# A Small Helical Binder on an ATP Synthase Delta/Epsilon Domain

The target is the N-terminal domain of an ATP synthase F1 delta/epsilon subunit from a Patescibacteria bacterium. In bacterial ATP synthases, the epsilon subunit belongs to the central stalk that turns during catalysis.

Target sequence: MCKSIEDYFSFDMSDVKKQNIMLVIRKREKVLFDGEVKSFTSSNARGTFDVLYEHANFISIINKNCVIRKLDGGVSEIKIEEGIVRVHENKVTVYLGIMG

The binder is an 87-residue minibinder.

Starting binder sequence: QKSSLEKAEEEVIRILSIMLNFVDSEEELFDFVDTFQEILGVKVEIDKEAFKEVKNTKNDATDVKKIFSDESIESLVEKSGFLIIPQ

In silico complex, binder last:
């Protein structure tokens, strides 16, 4: 009887399935969303863009909406006029302005 | 040519102005600045006293230039075409 199952047990590599991003969407004094998600989608001057695990770091003005793809497959949408996204090492922070 | 440079500067100032509306403290300001410095590989100099004054007024292009040195804005403009402002 072989015990290779336990070696194949890179099961403790449970982190492999954690190819998620941390997303925070906030206004000046209110957090609208905070949690792990599968992806974040928004729009900028070049068009629609998606942020997934290991996306390159960048900062951009965003508009139209924020679309959140949750871990359970659910999708949420927040309509926006203008904001800033910051993507840094699998953390996505979105700042939504009232005047924007 | 000059027109393109002026447009890039306007976009950088606009991004900084929007950012200033969201930060309430020097700590939050420095967190944003650190992100610019890390992503773009530039040094950004900040006038803390000017920042305090701006938080009592609305942000605009002149307020941004009070907080960020001309050299910092120029450095951001030089690098902005690759990372900050969509092509």
């Amino acid at each position: 009887m072989c015990k290779s199952i336990e070696d194949y047990f890179s099961f403790d590599m449970s982190d492999v399935k954690k190819q998620n991003i941390m997303l925070v969407i906030r206004k000046r004094e209110k957090v609208l969303f905070d949690g792990e998600v599968k992806s974040f989608t928004s729009s900028n001057a070049r068009g629609t863009f998606d942020v997934l695990y290991e996306h390159a770091n960048f900062i951009s003005i965003i508009n139209k909406n924020c679309v959140i793809r949750k871990l359970d497959g659910g999708v949420s949408e927040i309509k926006i006029e203008e904001g800033i996204v910051r993507v840094h090492e699998n953390k996505v922070t979105v700042y939504l302005g009232i005047m924007g | 040519q000059k027109s393109s440079l002026e447009k890039a500067e306007e976009e950088v100032i606009r991004i900084l102005s929007i950012m200033l509306n969201f930060v309430d403290s020097e700590e939050e300001l420095f967190d944003f600045v650190d992100t610019f410095q890390e992503i773009l590989g530039v040094k950004v100099e900040i006038d803390k006293e000017a920042f305090k004054e701006v938080k009592n007024t609305k942000n605009d292009a002149t307020d941004v230039k009070k907080i960020f040195s001309d050299e910092s804005i120029e450095s951001l403009v030089e690098k902005s075409g690759f990372l900050i402002i969509p092509q």

The site is a strand-rich face of the target. Ile59, Ile61, Ile84 and Tyr95 give it a greasy middle, while Arg26, Arg28, Glu82, Arg86 and His88 supply charge and polarity around it. In the starting design, helix 1 of the binder places Ile15 and Ile18 against the target's isoleucines and pairs Arg14 with Glu82. Helix 2 brings Phe32 to Tyr95, Asp31 to Arg86, and Glu38 to His88.

Every structure and every outcome here is calculated; none has been measured.

## The turn after helix 1 and the face of helix 2

Q: Binder Val23 sits in the loop after helix 1 and has no steady contact with the target. What does the edit valine 23 to isoleucine do?

A: This variant is predicted to bind about as tightly as the starting design, which stays the current lead. Ile23 finds no steady partner either. The extra bulk probably matters little while the side chain has nothing to lie against.

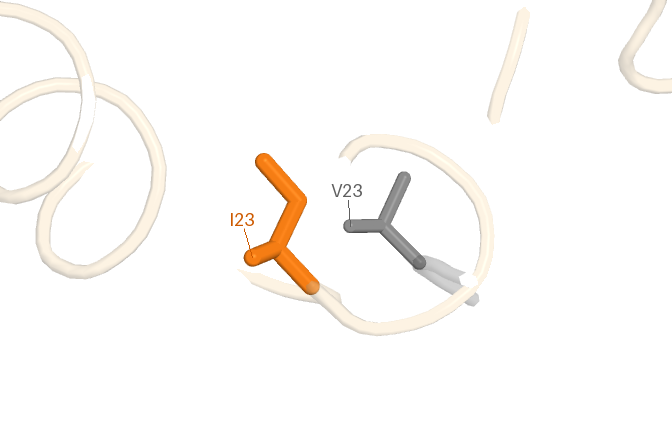
Close-up of valine 23 to isoleucine, with no target residue close enough to be drawn. Throughout, dashed lines are the polar contacts of just the one model drawn; the text goes by what most predictions agree on, which may be fewer bonds.

Q: Binder Phe32, on helix 2, rests against target Tyr95. What follows from phenylalanine 32 to glycine?

A: The edit is predicted to destabilize the complex, so Phe32 stays. The model gives no reliable placement for this variant, and its new contacts cannot be read. A likely reason is that glycine has no side chain to offer Tyr95 in place of the aromatic ring.

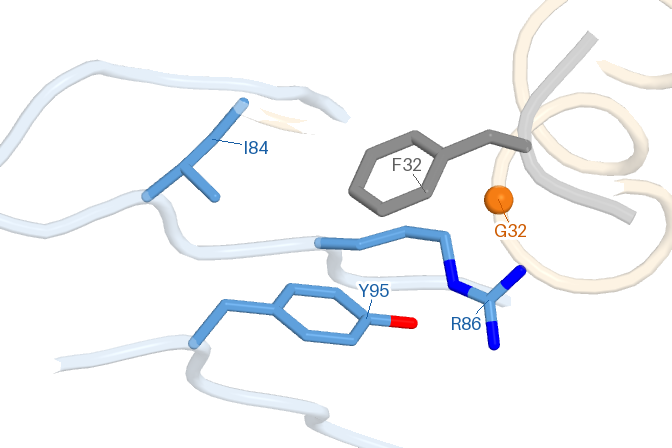
Close-up of phenylalanine 32 to glycine, with target Ile84, Arg86 and Tyr95.

## Helix 1 beside Tyr95 and Glu82

Q: Two edits come together: phenylalanine 22 to alanine and leucine 83 to isoleucine. Binder Phe22, near the end of helix 1, spreads over target Lys27, Arg28, Tyr95, Leu96 and Gly97. Binder Leu83, in the C-terminal loop, only grazes Phe58 and Ile59. How does the pair fare?

A: The pair is predicted to bind more tightly than the starting design and becomes the current lead. Ala22 still meets Tyr95 and forms a backbone-to-backbone hydrogen bond with Arg28, while Ile83 now lies against Ile59. Nearby, Leu20 gains a backbone hydrogen bond to Arg28, and Asp24 a salt bridge with Arg26. Perhaps the smaller residue at 22 leaves room for these contacts, but the variant cannot divide the credit between its edits.

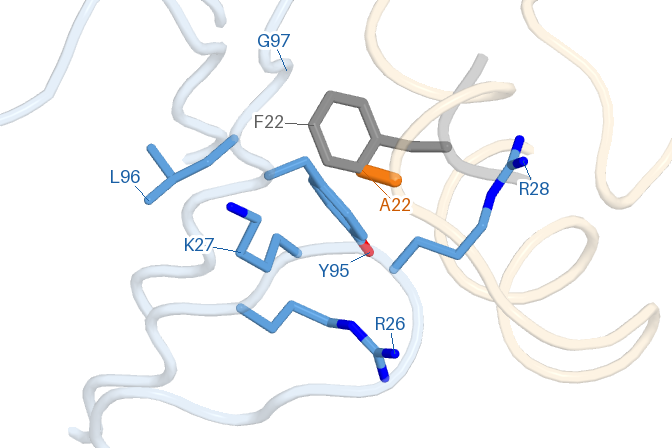
Close-up of phenylalanine 22 to alanine, with target Arg26, Lys27, Arg28, Tyr95, Leu96 and Gly97.

Q: Another pair: arginine 14 to glycine and asparagine 59 to serine. Binder Arg14, on helix 1, covers target Ile61 and forms a salt bridge with Glu82. Binder Asn59, in a loop, just reaches Arg28. What happens without them?

A: Here the complex is predicted to be destabilized, and the current lead is unchanged. Neither Gly14 nor Ser59 keeps a steady contact. Losing the positive charge opposite Glu82 is a plausible cause, though this variant alone cannot separate the two edits.

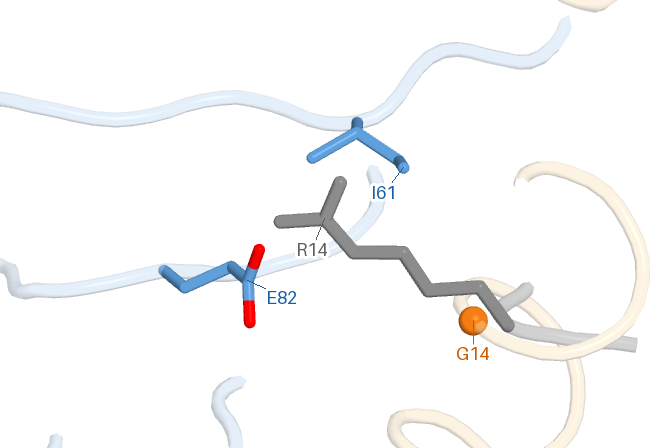
Close-up of arginine 14 to glycine, with target Ile61 and Glu82.

## The outlying loops of the binder

Q: Binder Lys55, in the loop region after helix 2, has no steady target contact in the current lead. Does lysine 55 to valine matter?

A: Hardly: the variant is predicted to bind about as tightly as the current lead, which is kept. Val55 comes only marginally within reach of target Arg28. With so little contact before or after, a small effect is unsurprising.

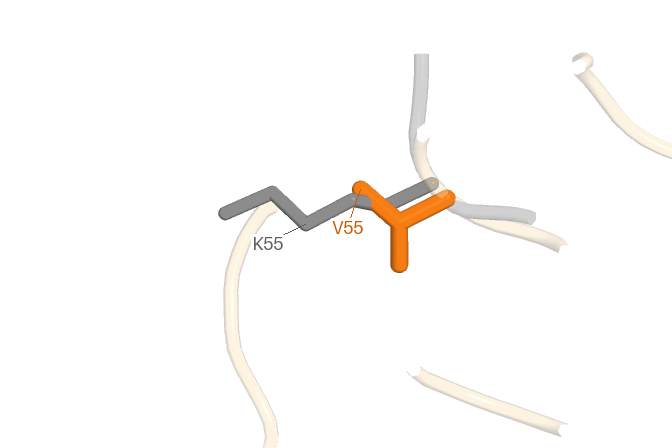
Close-up of lysine 55 to valine, with no target residue close enough to be drawn.

Q: Binder Ile84, near the C-terminus, lightly brushes target Ile59 and Ser60. What does isoleucine 84 to asparagine change?

A: Predicted binding is about level with the current lead, and Ile84 remains. The Asn84 side chain hydrogen-bonds to Ser60 and to the backbone of target Ile61, and binder Ile39 regains contact with Phe58. The new polar contacts may simply offset the loss of a greasy side chain.

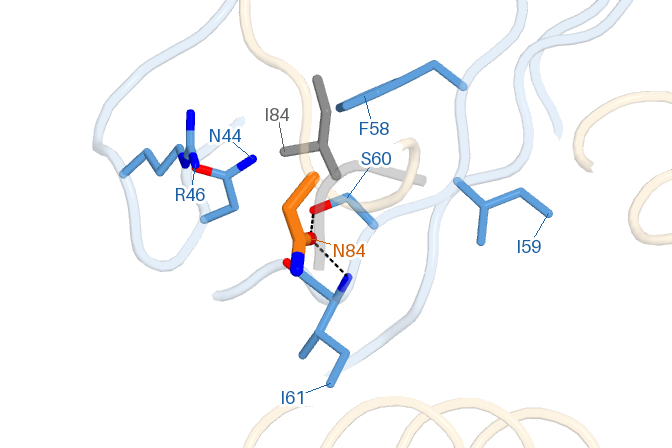
Close-up of isoleucine 84 to asparagine, with target Asn44, Arg46, Phe58, Ile59, Ser60 and Ile61.

## The end of helix 1, between Arg26 and Tyr95

Q: Valine 23 to isoleucine returns, now in the lead that carries Ala22 and Ile83. In this setting binder Val23 does rest against target Tyr95. Is the result the same as before?

A: No. This time the edit is predicted to stabilize the complex, and Ile23 joins the current lead. It keeps the contact with Tyr95, and Pro86 of the binder settles against Arg46. Isoleucine is larger and greasier than valine, which probably helps now that the side chain has an aromatic partner.

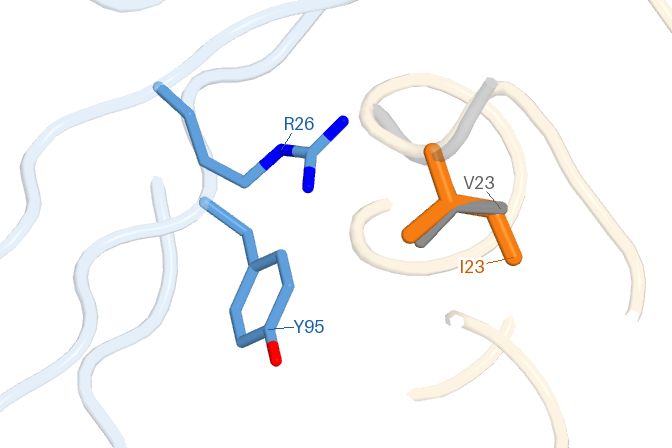
Close-up of valine 23 to isoleucine in the later lead, with target Arg26 and Tyr95.

Q: Binder Ile18, in the middle of helix 1, lies against target Glu82, Gly83 and Ile84. Can isoleucine 18 to tyrosine serve there?

A: The variant is predicted to bind far more weakly, and Ile18 is retained. Tyr18 does gain a hydrogen bond to Glu82 and touches Ile84 and Met99. Yet Glu11 loses Ile61, Ile15 loses Ile59, and Ala22 loses its backbone hydrogen bond to Arg26. The likely reason is size: the bulky ring may disturb its neighbors more than its own contacts repay.

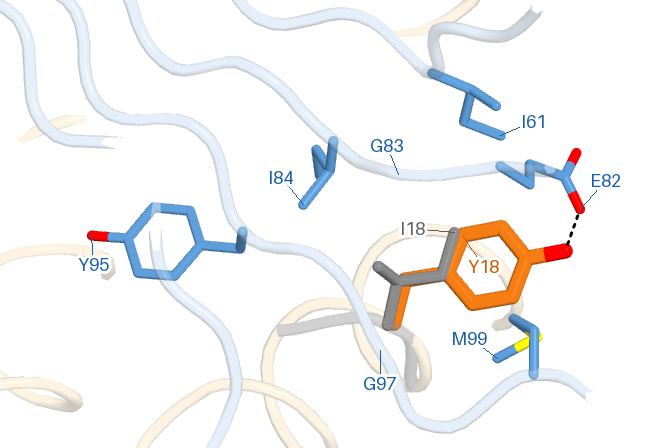
Close-up of isoleucine 18 to tyrosine, with target Ile61, Glu82, Gly83, Ile84, Tyr95, Gly97 and Met99.

Q: Binder Ile23 now covers target Tyr95. What if isoleucine 23 to threonine is tried?

A: It is predicted to bind more weakly than the current lead, which keeps Ile23. Thr23 loses Tyr95 and makes only a faint approach to Arg28, while Asp24 loses its salt bridge with Arg26. Threonine is smaller and more polar, so it is probably a poorer match for the aromatic ring.

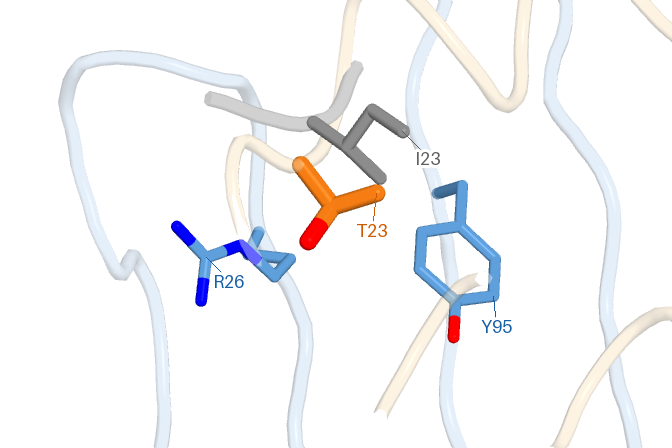
Close-up of isoleucine 23 to threonine, with target Arg26 and Tyr95.

## Helix 2, the C-terminal tail and the charged rim

Q: Two edits arrive together: phenylalanine 36 to leucine and isoleucine 85 to aspartate. Binder Phe36, on helix 2, sits on target Ile59. Binder Ile85, in the tail, comes only lightly near Asn44, Ala45 and Ser60. What is the combined effect?

A: Next to the current lead, predicted binding is about equal, and neither edit is adopted. Leu36 still covers Ile59, whereas Asp85 has no steady contact. Glu38 gains a hydrogen bond to Asn57, but Arg14 no longer covers Ile61. Leucine probably keeps enough greasy surface for Ile59, though the separate effects stay hidden.

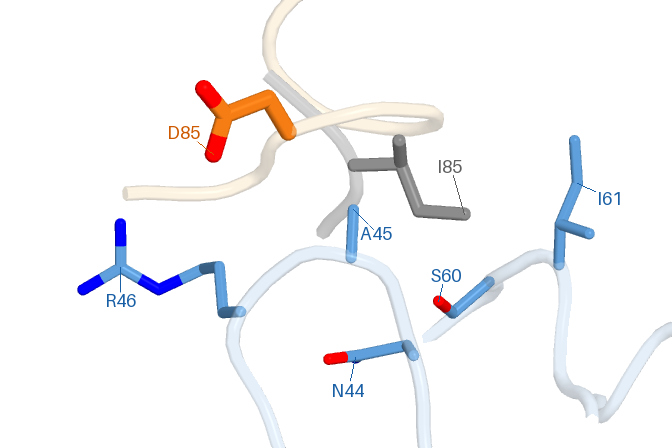
Close-up of isoleucine 85 to aspartate, with target Asn44, Ala45, Arg46, Ser60 and Ile61.

Q: Binder Asp24, just past helix 1, makes a salt bridge with target Arg26, lies along Arg28 and Glu29, and hydrogen-bonds through its side chain to the backbone of Glu29. Is its charge needed, or will aspartate 24 to asparagine do?

A: The neutral version is predicted to bind about as tightly, and the current lead keeps Asp24. The Asn24 side chain hydrogen-bonds to the backbone of Arg28 instead, and Ile23 adds a backbone hydrogen bond to the same residue. Losing attraction to Arg26 may be balanced by easing the repulsion between Asp24 and Glu29.

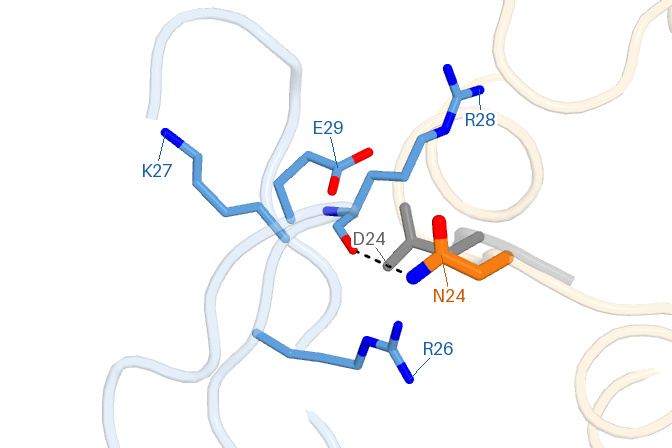
Close-up of aspartate 24 to asparagine, with target Arg26, Lys27, Arg28 and Glu29.

Q: Binder Asn56, in the loop near the charged rim, makes slight contact with target Arg28 and Glu29. What does asparagine 56 to threonine bring?

A: A weaker complex is predicted, and Asn56 stays in the current lead. Thr56 makes a backbone hydrogen bond to Arg28, but neighboring Thr57 loses its own, and Pro86 leaves Arg46. One hydrogen bond largely replaces another, so the contacts do not clearly explain the result.

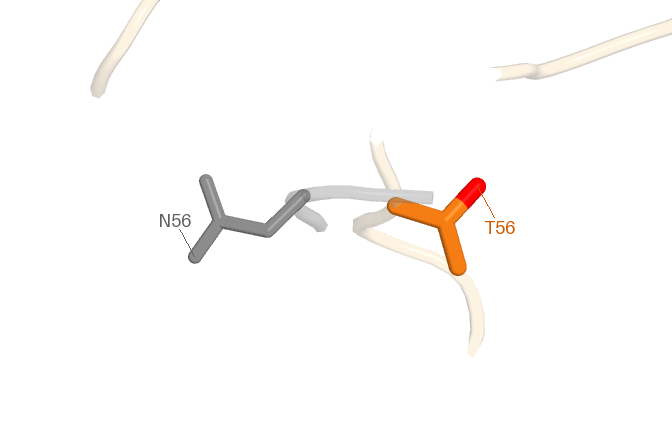
Close-up of asparagine 56 to threonine, the old binder laid onto the new pose, with no target residue close enough to be drawn.

## Helix 1 again, and the loops around it

Q: Binder Met19, on helix 1, only skims target Ile84. How does methionine 19 to leucine compare?

A: The edit is predicted to stabilize the complex, and the current lead now carries Leu19. The new side chain lies against both Ile84 and Tyr95. Some outlying contacts go: Glu11 with Ile61, Ile15 with Ile59, and Pro86 with Arg46. Firmer greasy contact at the center probably outweighs them.

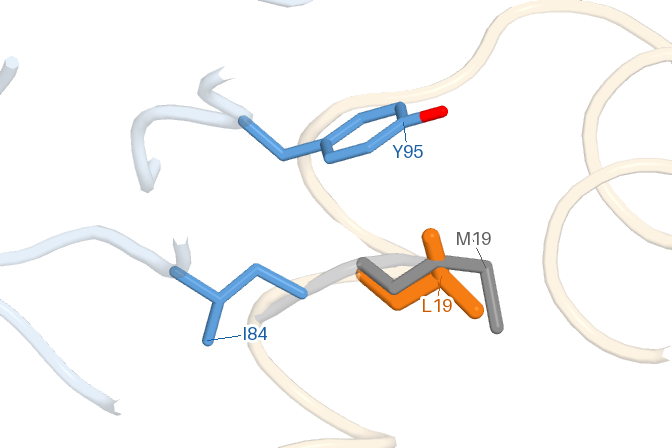
Close-up of methionine 19 to leucine, with target Ile84 and Tyr95.

Q: Asparagine 59 to serine now appears alone. Binder Asn59 still just reaches target Arg28. Does it matter by itself?

A: Predicted binding stays about level with the current lead, which is unchanged. Ser59 has no steady contact, and Glu11 regains Ile61. So little was in place at 59 that little could be lost. This shifts suspicion for the earlier paired loss toward arginine 14 to glycine, although the two tests start from different leads.

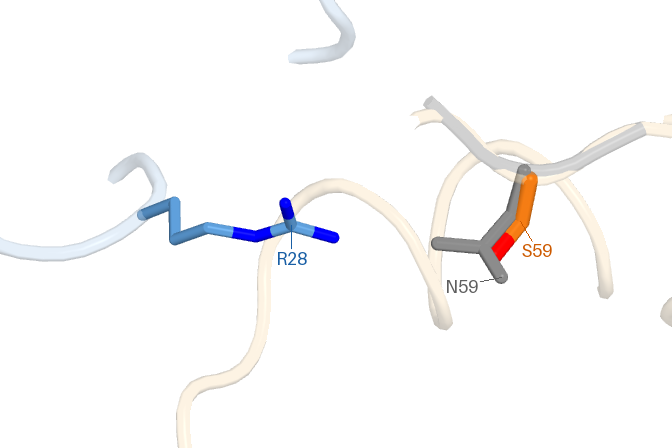
Close-up of asparagine 59 to serine, with target Arg28.

Q: Lysine 55 to valine also returns. Binder Lys55 still has no steady target contact. Is it as neutral as before?

A: Not in this setting: the variant is predicted to bind more weakly, and Lys55 stays. Val55 makes no steady contact either. Around it, Lys58 trades Ile98 for a salt bridge with Glu29, Asp24 loses its hold on Arg28, and Thr57 loses its backbone hydrogen bond there. Contacts at 55 itself do not explain the drop.

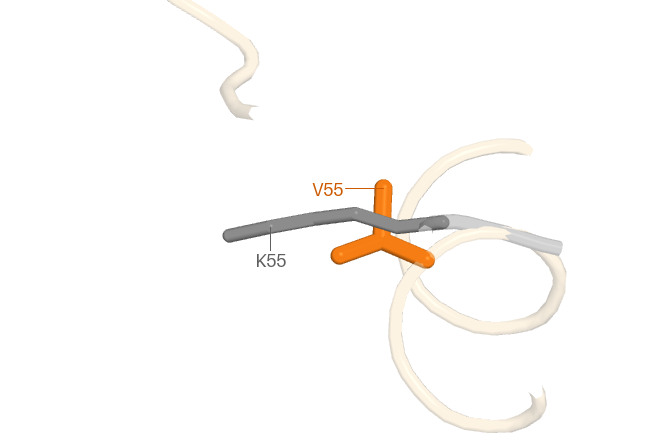
Close-up of lysine 55 to valine in the later lead, with no target residue close enough to be drawn.

Q: What if lysine 55 to valine is joined by isoleucine 84 to asparagine? Binder Lys55 is still without a steady contact, while binder Ile84 now rests on target Arg46.

A: Together they are predicted to destabilize the complex, and the current lead stands. Asn84 hydrogen-bonds to Ser60 and the backbone of target Ile61, and shares a backbone-to-backbone hydrogen bond with Ile59. Even so, Asp24 loses Arg28 and Glu29, and Thr57 again loses its backbone bond to Arg28. The added polar contacts evidently do not make up the difference, but the pair cannot show what asparagine 84 does alone here.

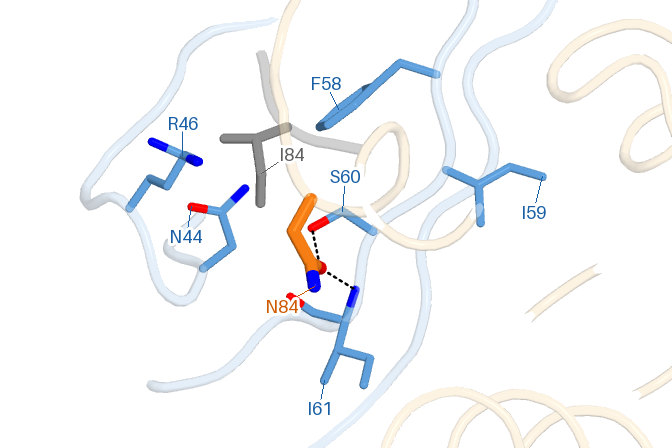
Close-up of isoleucine 84 to asparagine, with target Asn44, Arg46, Phe58, Ile59, Ser60 and Ile61.

## Position 32, facing Tyr95

Q: Binder Phe32 now touches target Ile59, Ile84, Arg86 and Tyr95. Does phenylalanine 32 to tyrosine, which keeps the ring, work as well?

A: It is predicted to bind far more weakly, and Phe32 is kept. Tyr32 still meets Ile84, Arg86 and Tyr95 but loses Ile59. Leu19 loses both Ile84 and Tyr95, and Ala22 its backbone hydrogen bond to Arg26. The added hydroxyl is polar, and probably unwelcome in so greasy a spot.

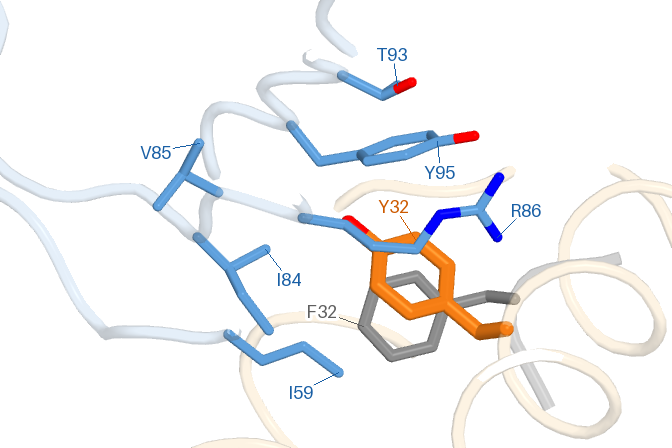
Close-up of phenylalanine 32 to tyrosine, with target Ile59, Ile84, Val85, Arg86, Thr93 and Tyr95.

## The design that comes out ahead

The best design overall is the one completed by methionine 19 to leucine. It differs from the start by Leu19, Ala22, Ile23 and Ile83, and is predicted to bind far more tightly than the starting design.

Final binder sequence: QKSSLEKAEEEVIRILSILLNAIDSEEELFDFVDTFQEILGVKVEIDKEAFKEVKNTKNDATDVKKIFSDESIESLVEKSGFIIIPQ

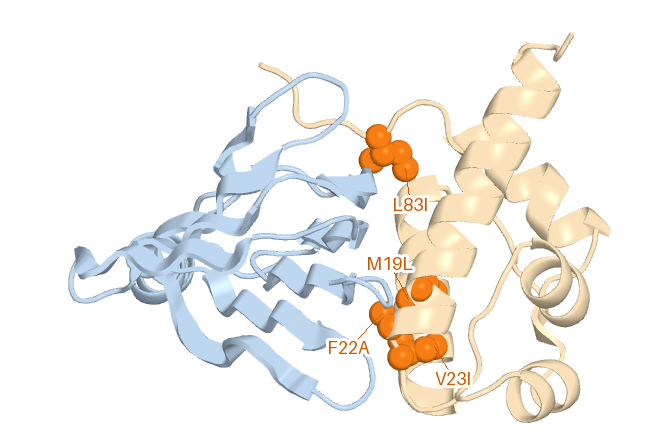
The whole final complex, target in pale blue and binder in pale orange, with the side chains that differ from the start as orange spheres.

## What this target wants from a binder

The predictions favor a greasy core that fits closely over Ile59, Ile84 and Tyr95 of the target. Binder position 32 carries much of it and wants phenylalanine: both glycine and tyrosine are predicted to cost binding. Position 18 favors isoleucine over bulky tyrosine. Leucine suits position 19, and isoleucine suits 23 once that residue reaches Tyr95, where threonine does worse. Alanine at 22 and isoleucine at 83 improve the prediction as a pair, so their separate shares are unknown.

Around this core, charge should match charge. Arg14 faces Glu82, and its loss is the likelier cause of one weaker pair. Asp31 with Arg86 and Glu38 with His88 persist from start to finish, though neither is tested by an edit. At 24, asparagine does about as well as aspartate, so a full charge there seems optional.

The loops call for caution. Position 59 tolerates serine, but 56 favors asparagine over threonine, and valine at 55 goes from neutral to harmful as the design changes. A residue without steady contact is not always free to change, and an edit's value depends on the design around it. The predictions advise against extra bulk at 18, polar groups at 23 or 32, and counting new hydrogen bonds as gains without checking what the neighbors lose.